# Minibinder mutations against an archaeal EMAP domain protein

The target is an EMAP domain protein from Archaea.

Target sequence: MDLRVGRVETAEGIDDADDLARLEVDIGVETRQIVAGIKQLHDLDAVEGQKIVVVANLEQTELFGYKSNGMVLAAGDQADLLTTHEDAKPGERVR

Starting minibinder sequence: SRGMTVEEVVDLLAEIADFVDRRGIESVYVSAPFRLRSVEDAEEVIRRLRSRGYEVTRAEPIISQIVRDEDGLVPVIMLTAVIRRLPPSER

Co-folded model of the target and the binder:
């Protein structure tokens, strides 16, 4: 399992899916698009700029015309996004 | 690419649930698309997690897209779930 620090550069709802958002996430060496079921649980504008924890070793998939390459980790029934200390930089491994 | 096997998905999700448990986080919310052979395979992921001593709630495998591979049409399944590692007394 490959966990990385990411920073959410953009977060937008997917119009054709009630529950899905697409995130553009800086993981240091690249920016990845990740599709996640957090649209109904978050203010997506507030998600932008947050540091998050990304599972970076998933097979890329595609849905609704958007690529998804990773998974965002969250806690509990309300999908509280896992975050890192303020000094962690995008691309650092989470151990 | 051929997607992930049931066993690979189960191992990944268990590893994630263990990671958060070691850090004092009671449960993990996961939501990601997987290319599995069928909805039955997604249901088997959930069953195997439960049999390994995880509580799995809010599990809803939804077919998000169907793609063609060498063996025919294969779904992309959005799997959303809340997963908690059960203490030994509950397993």
């Amino acid at each position: 399992m490959d966990l990385r620090v990411g920073r959410v550069e953009t977060a937008e709802g997917i119009d054709d899916a009630d529950d899905l958002a697409r995130l553009e996430v800086d993981i240091g060496v690249e920016t990845r698009q990740i599709v996640a079921g957090i649209k109904q649980l978050h203010d997506l504008d507030a998600v932008e700029g947050q540091k998050i924890v990304v599972v970076a070793n998933l097979e890329q998939t595609e849905l609704f015309g958007y690529k998804s390459n990773g998974m965002v980790l969250a806690a509990g029934d309300q999908a509280d996004l896992l975050t890192t200390h303020e000094d962690a930089k995008p691309g650092e491994r989470v151990r | 690419s051929r997607g992930m096997t049931v066993e690979e998905v189960v191992d990944l999700l268990a590893e994630i649930a263990d990671f958060v448990d070691r850090r004092g986080i009671e449960s993990v919310y996961v939501s990601a698309p997987f290319r599995l052979r069928s909805v039955e395979d997604a249901e088997e992921v959930i069953r195997r997690l439960r049999s390994r001593g995880y509580e799995v709630t809010r599990a809803e495998p939804i077919i998000s897209q169907i793609v063609r591979d060498e063996d025919g049409l294969v779904p992309v399944i959005m799997l959303t779930a809340v997963i908690r590692r059960l203490p030994p007394s509950e397993r």

All structures and binding effects described here were predicted by computation, and none was measured.

## The first strand and target G37 and M71

The first candidate put L12R/Y29F/S31V into the starting design, which served as the template. Binder L12 lay against target L58, while Y29 and S31 hydrogen-bonded to the target's G37 backbone. The calculation strongly disfavored this candidate. R12 reached the backbone of target N57 and F29 still packed on target L41, A74 and A79, but both bonds to G37 disappeared with the hydroxyls, a possible cause.

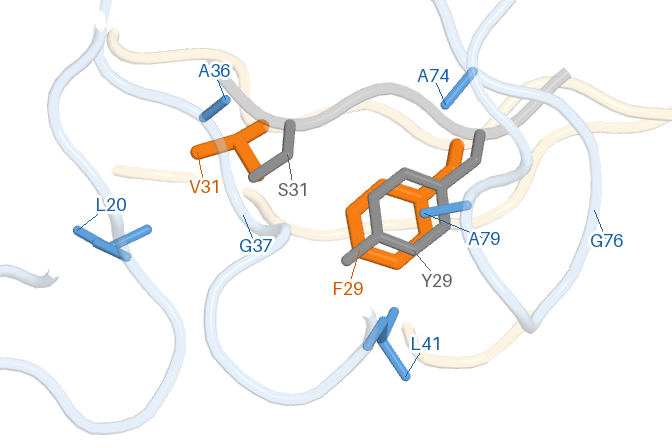
Y29F and S31V near target G37, L41 and A74, with old side chains gray, new ones orange and target residues blue. Only one of the repeated predictions is pictured each time, with dashes for its possible hydrogen bonds; the text goes by what most predictions agree on, which may be fewer bonds.

S31E/A32M enlarged that same serine and its neighbor, which rested on target M71. It too was heavily disfavored. M32 added contact with target L58, but E31 lost the G37 bond and came close to target D19. Repulsion between the two acids may have contributed.

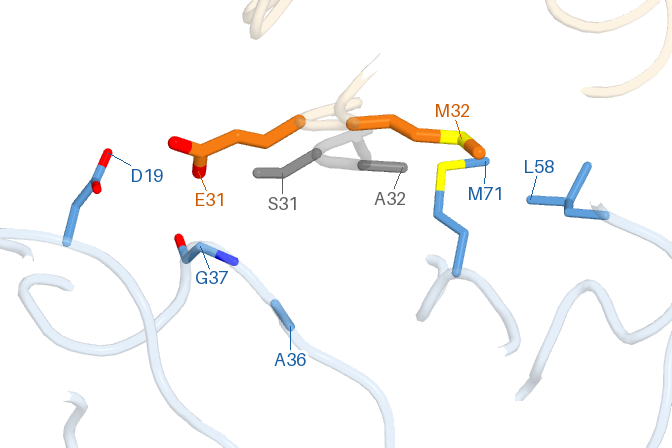
S31E and A32M beside target D19, G37, L58 and M71.

In G3N/S31L/P33H/Q65I, the serine changed alongside G3, whose backbone bonded to target E59; P33, which sat against target T61, L63 and S68; and Q65, which grazed target E62 to F64. The calculation came out strongly against it. L31 traded its hydrogen bond for packing on target L20 and G37, H33 lost S68, and N3 let go of E59. Larger residues seemed to fit this strand poorly.

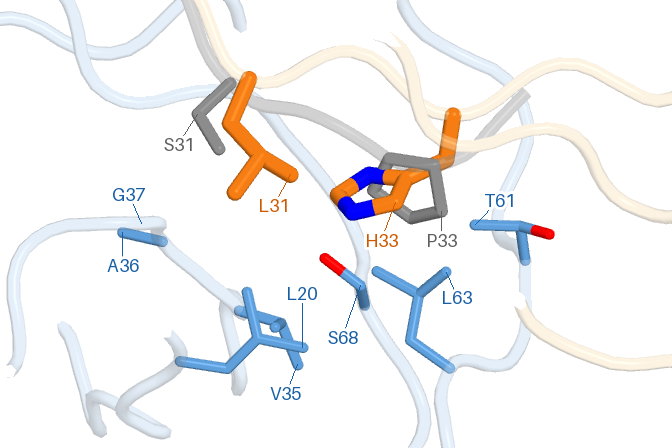
P33H and S31L with target L20, G37, T61, L63 and S68.

G3A/A32S/S38T altered the glycine bonded to target E59, the alanine on target M71, and a loop serine with no lasting contact. This candidate was favored and became the template. S32 stayed on M71, T38 remained uninvolved, and binder M4 settled against E59 as positions 1 and 3 lost their bonds to it. These contacts offered no clear explanation.

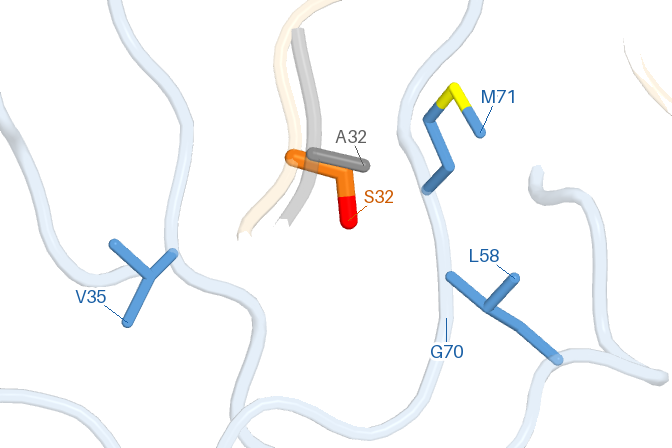
A32S among target V35, L58, G70 and M71.

S32K/P33S replaced the new serine on target M71 and the proline against target T61, L63 and S68. It was strongly disfavored. K32 reached target L58 and S33 hydrogen-bonded to T61, yet binder I16 and M78 lost packing elsewhere. A long side chain at 32, or the loss of proline's rigidity, may have shifted the binder.

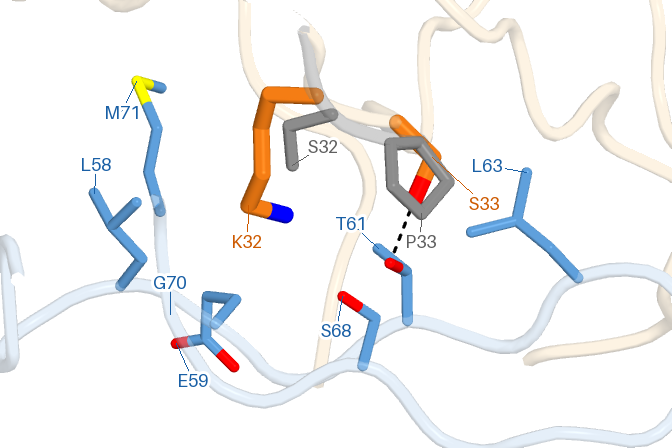
S32K and P33S near target L58, T61, L63 and M71.

## The helix and the rim of the interface

I16K/F34L/V76L/M78L changed a set of hydrophobic residues. On the target, helix residue I16 touched M1, V55 and L73, F34 touched L58, V76 skimmed T61 to L63, and M78 lay on L20 and A36. The calculation disfavored it by a wide margin and could not place the binder reliably. Burying a lysine in a nonpolar patch was a plausible cause, though not an isolated one.

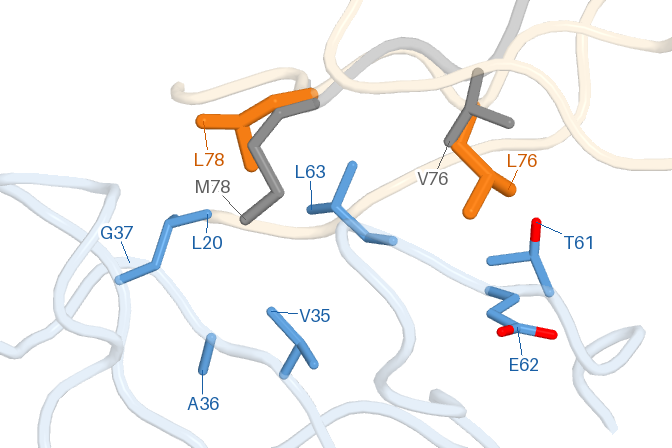
M78L and V76L, overlaid on the template's pose, near target L20, A36 and L63.

Next came R23N/Y29F/I63M/Q65E. R23, Y29 and Q65 hydrogen-bonded to the target backbone at R95, G37 and F64 respectively, while I63 made no stable contact. The calculation was essentially indifferent, and the template stayed. N23 and F29 gave up those bonds, but F29 kept its packing and its backbone bond to target A74, and E65 still bonded to F64. The tyrosine hydroxyl thus looked dispensable, shifting suspicion in the first candidate toward S31V or L12R.

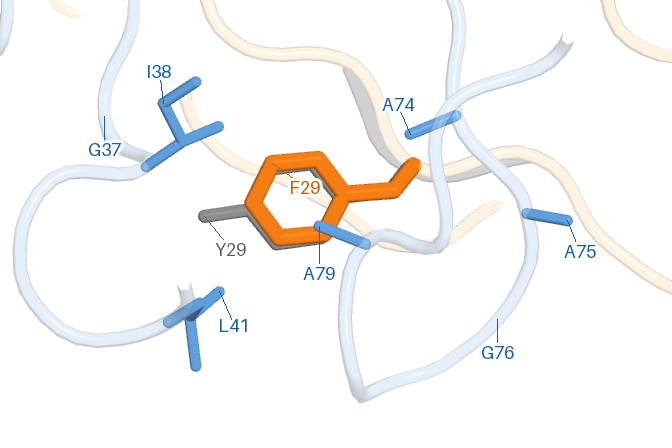
Y29F beside target G37, L41, A74 and A79.

S1D/S31D/R35N/R58K replaced residues bonded to the target backbone at Q60 (S1), G37 (S31) and D77 (R58), plus R35, which brushed target T61. The result was strongly disfavored. D31 preserved the G37 bond and N35 bonded to target E59, while D1 and K58 lost their bonds. A hydrogen bond at 31 was apparently not enough, and added negative charge may have suited this acidic surface badly.

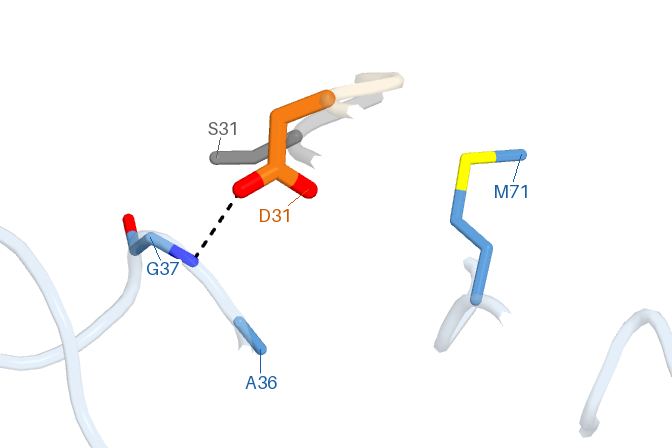
S31D next to target A36, G37 and M71.

With R2A/I25L/Q65N, the mutations fell on an arginine grazing target E59, an isoleucine on target L82, and the glutamine bonded to target F64. The calculation disfavored the combination. L25 kept its contact and A2 had none. N65 lost the F64 bond, probably because asparagine is a carbon shorter.

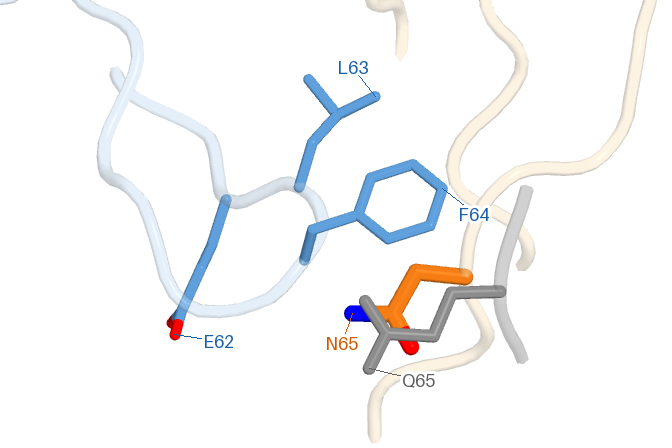
Q65N near target E62, L63 and F64.

R2I/Y29F/Q65K revisited the same arginine and glutamine, together with the tyrosine packed on target L41, A74 and A79. This was also disfavored. F29 again retained its packing, I2 only skimmed target E59, and K65 made no bond to target F64. Since Y29F had been tolerated before, the mutations at 2 and 65 were likelier causes.

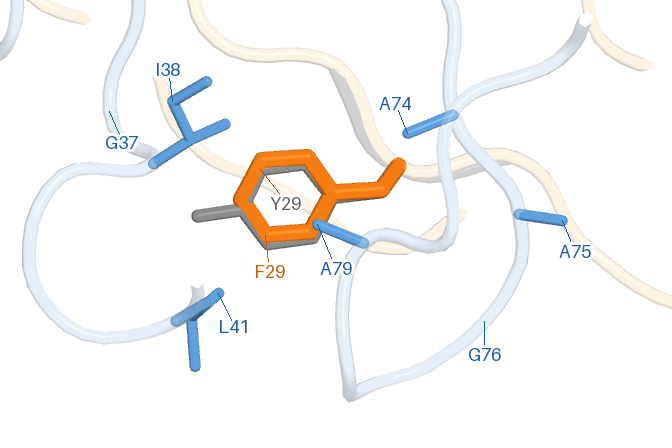
Y29F with target G37, L41, A74 and A79.

I16F/P33D/V82Y changed the isoleucine on target M1, V55 and L73, the proline on target T61, L63 and S68, and a valine on target G76. It was sharply disfavored, and no dependable binding arrangement emerged. The aromatic rings may have been too bulky, or the aspartate unwelcome beside L63.

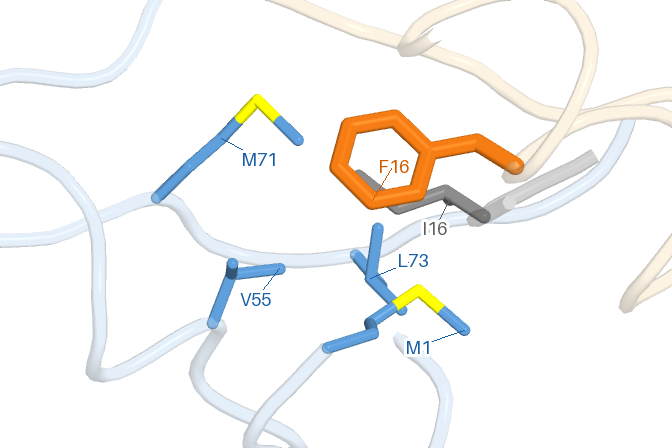
I16F among target M1, V55, M71 and L73.

## The loop facing target D19 and D77

A17F/E60Q involved a helix residue and a loop residue, neither in steady contact with the target. The calculation favored it, making it the new template. F17 stayed out of the interface, whereas Q60 packed on target D19 and G37 and bonded to the G37 backbone. Swapping an acid for an amide probably relieved repulsion from D19 and supplied a hydrogen-bond donor, although A17F may also have helped.

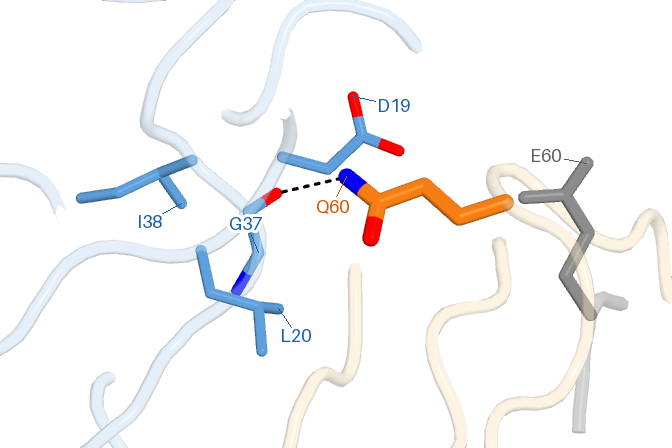
E60Q near target D19 and G37, with the earlier binder overlaid on the new pose.

A3G/Y54L/R58E/A59K likewise changed residues that had no persistent target contact in the template. It was favored, and all its mutations were carried forward. K59 formed a salt bridge with target D77, the restored G3 regained its backbone bond to target E59, and binder R35 paired with E59 too. L54 and E58 made no lasting contact. Better charge complementarity was a likely reason.

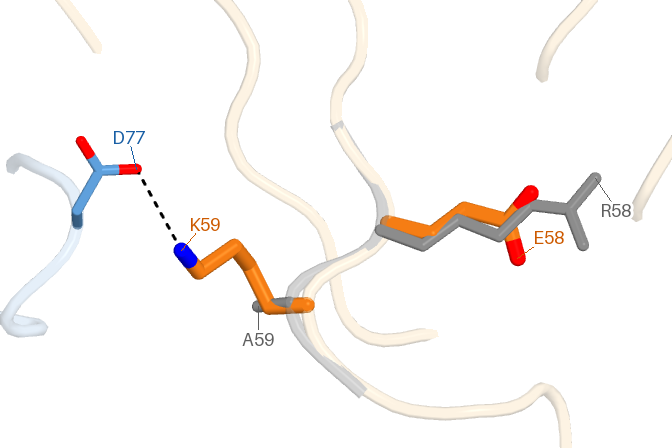
A59K and R58E near target D77.

E15P/V30A/Q60A/M78V removed side chains resting on the target at M1 (E15), M71 (V30), D19 and G37 (Q60), and L20, A36 and L63 (M78). The calculation disfavored this candidate. A30 still touched M71, but the other replacements made only glancing contact and Q60's hydrogen bond was gone. Smaller residues probably left gaps, and proline may have disturbed the helix.

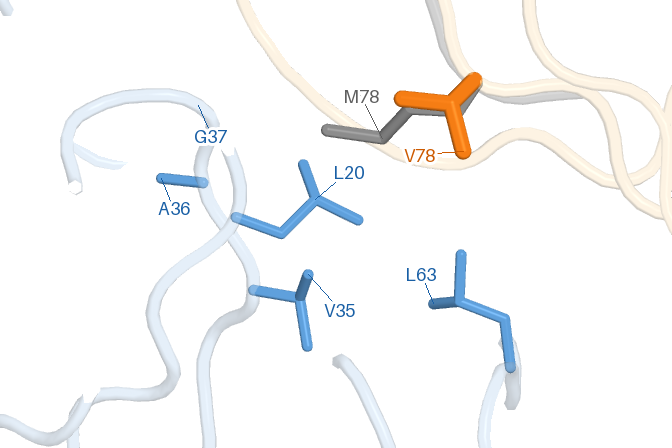
M78V near target L20, A36 and L63.

## The surface along target M71 to A79

In I16T/V28I/I63A, the old residues covered target M1, V55, M71 and L73 (I16), grazed target A74 and A75 (V28), and packed on target F64 (I63). This set was strongly disfavored. T16 hardly reached its patch, I28 remained marginal, and A63 lost F64. Threonine is branched like isoleucine, but was probably too small and polar to replace it.

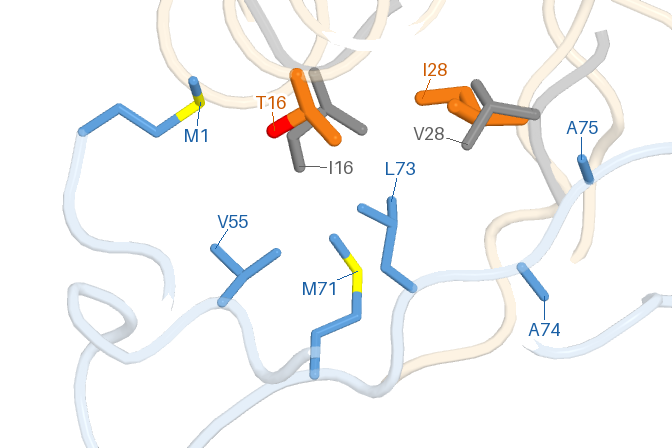
I16T and V28I with target M1, V55, M71, L73 and A74.

G3K/V30N/S32A/R35V altered G3 and R35, both bonded to target E59, and V30 and S32, both on target M71. The calculation weighed heavily against it. Both E59 interactions vanished, N30 scarcely touched M71, and binder P33 slipped off target T61 and S68. A32 kept its packing, so the lost E59 bonds and the polar residue at 30 seemed likelier culprits.

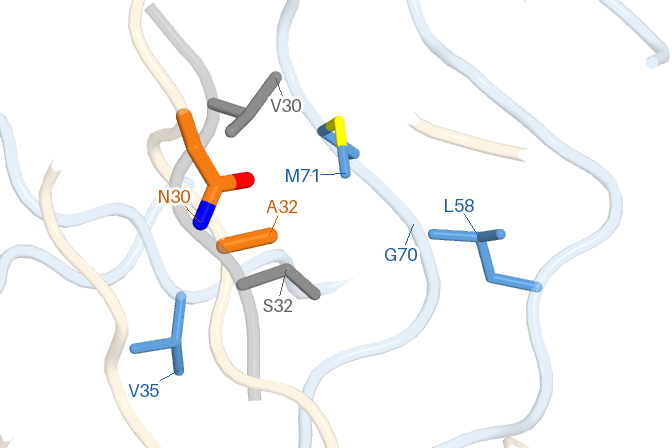
S32A and V30N near target V35, L58 and M71.

E15Q/Y29V changed the glutamate on target M1 and the tyrosine spanning target G37, L41, A74 and A79. The pair was disfavored. Q15 stayed on M1 and V29 kept the backbone bond to A74, but valine reached neither L41 nor G37. Given phenylalanine's earlier tolerance, the missing ring probably mattered more than the missing hydroxyl.

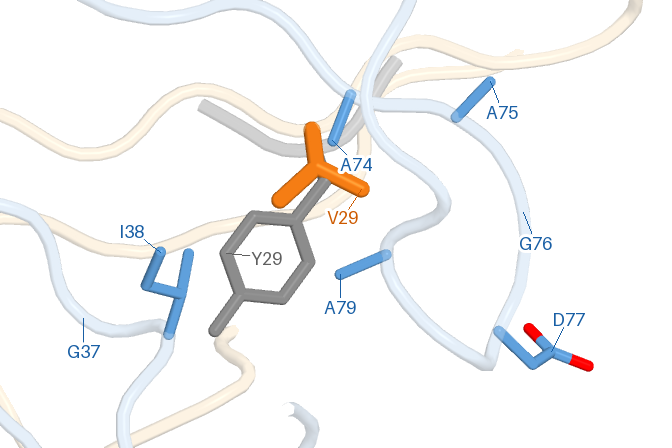
Y29V beside target G37, A74, A75 and A79.

G3S/R23N/V28Y/Q65E replaced residues bonded to target E59 (G3), R95 (R23) and F64 (Q65), and the valine skimming target A74 and A75. It was disfavored by a large margin. E65 held its bond, while S3 and N23 lost theirs. Y28 packed on target L73 as binder I16 and V30 came off target M71. R23N and Q65E had been tolerated earlier, so the bulky tyrosine may have pried the surfaces apart.

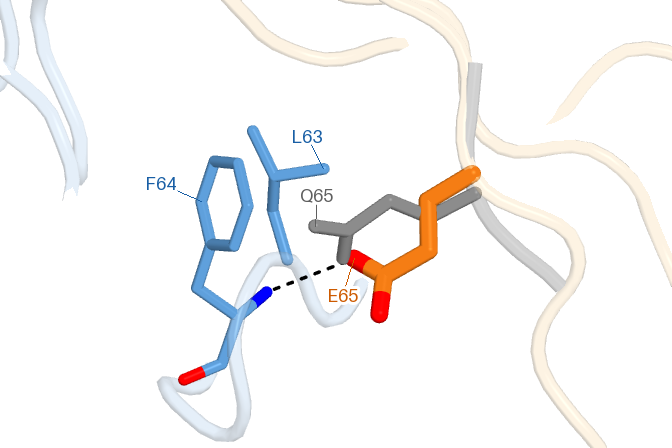
Q65E next to target L63 and F64.

Y29H/V30Y/K59R/Q65A changed the ring on target L41, the valine on target M71, the lysine paired with target D77, and the glutamine on target L63 and F64. The calculation strongly disfavored it. H29 lost L41 and G37, R59 exchanged the salt bridge for a bond to D77's backbone, and A65 lost F64. Y30 remained on M71, but binder F34 and Q60 lost contacts, suggesting that its bulk displaced the binder.

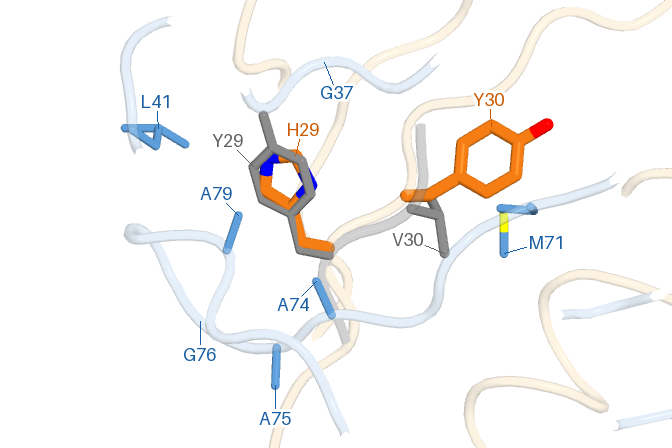
Y29H and V30Y with target G37, L41, M71 and A74.

## What the target wants from a binder

The best design was the template produced by A3G/Y54L/R58E/A59K. It differed from the start by A17F/A32S/S38T/Y54L/R58E/A59K/E60Q and was strongly favored over it, with a confidently predicted interface.

Best design: SRGMTVEEVVDLLAEIFDFVDRRGIESVYVSSPFRLRTVEDAEEVIRRLRSRGLEVTEKQPIISQIVRDEDGLVPVIMLTAVIRRLPPSER

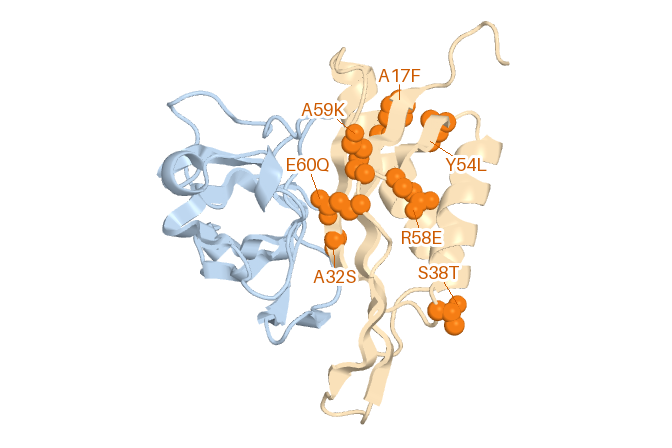
The whole complex, with the target pale blue, the binder pale orange and side chains that differ from the start as orange spheres.

Mutations always came in groups, so preferences at single positions remain inferences. The predictions favored a closely fitted first strand, with binder S27 and Y29 pairing backbone to backbone with target G76 and A74. That strand did best with tyrosine or phenylalanine at 29 to reach target L41, valine at 30 on target M71, serine at 31 against target G37, a small residue at 32, and proline at 33.

Around it, the predictions favored medium-sized hydrophobic side chains: binder I16 on target M1, V55, M71 and L73, and binder M78 on target L20, A36 and L63. At the rim, they favored binder K59 and R35 opposite target D77 and E59, neutral Q60 beside target D19, and glutamine or glutamate at 65 to reach the target's F64 backbone.

The changes to avoid, by these predictions, were charge, polarity or aromatic bulk at binder position 16, larger residues at 30 to 32, acids at 31, loss of the proline at 33, and smaller side chains at 29.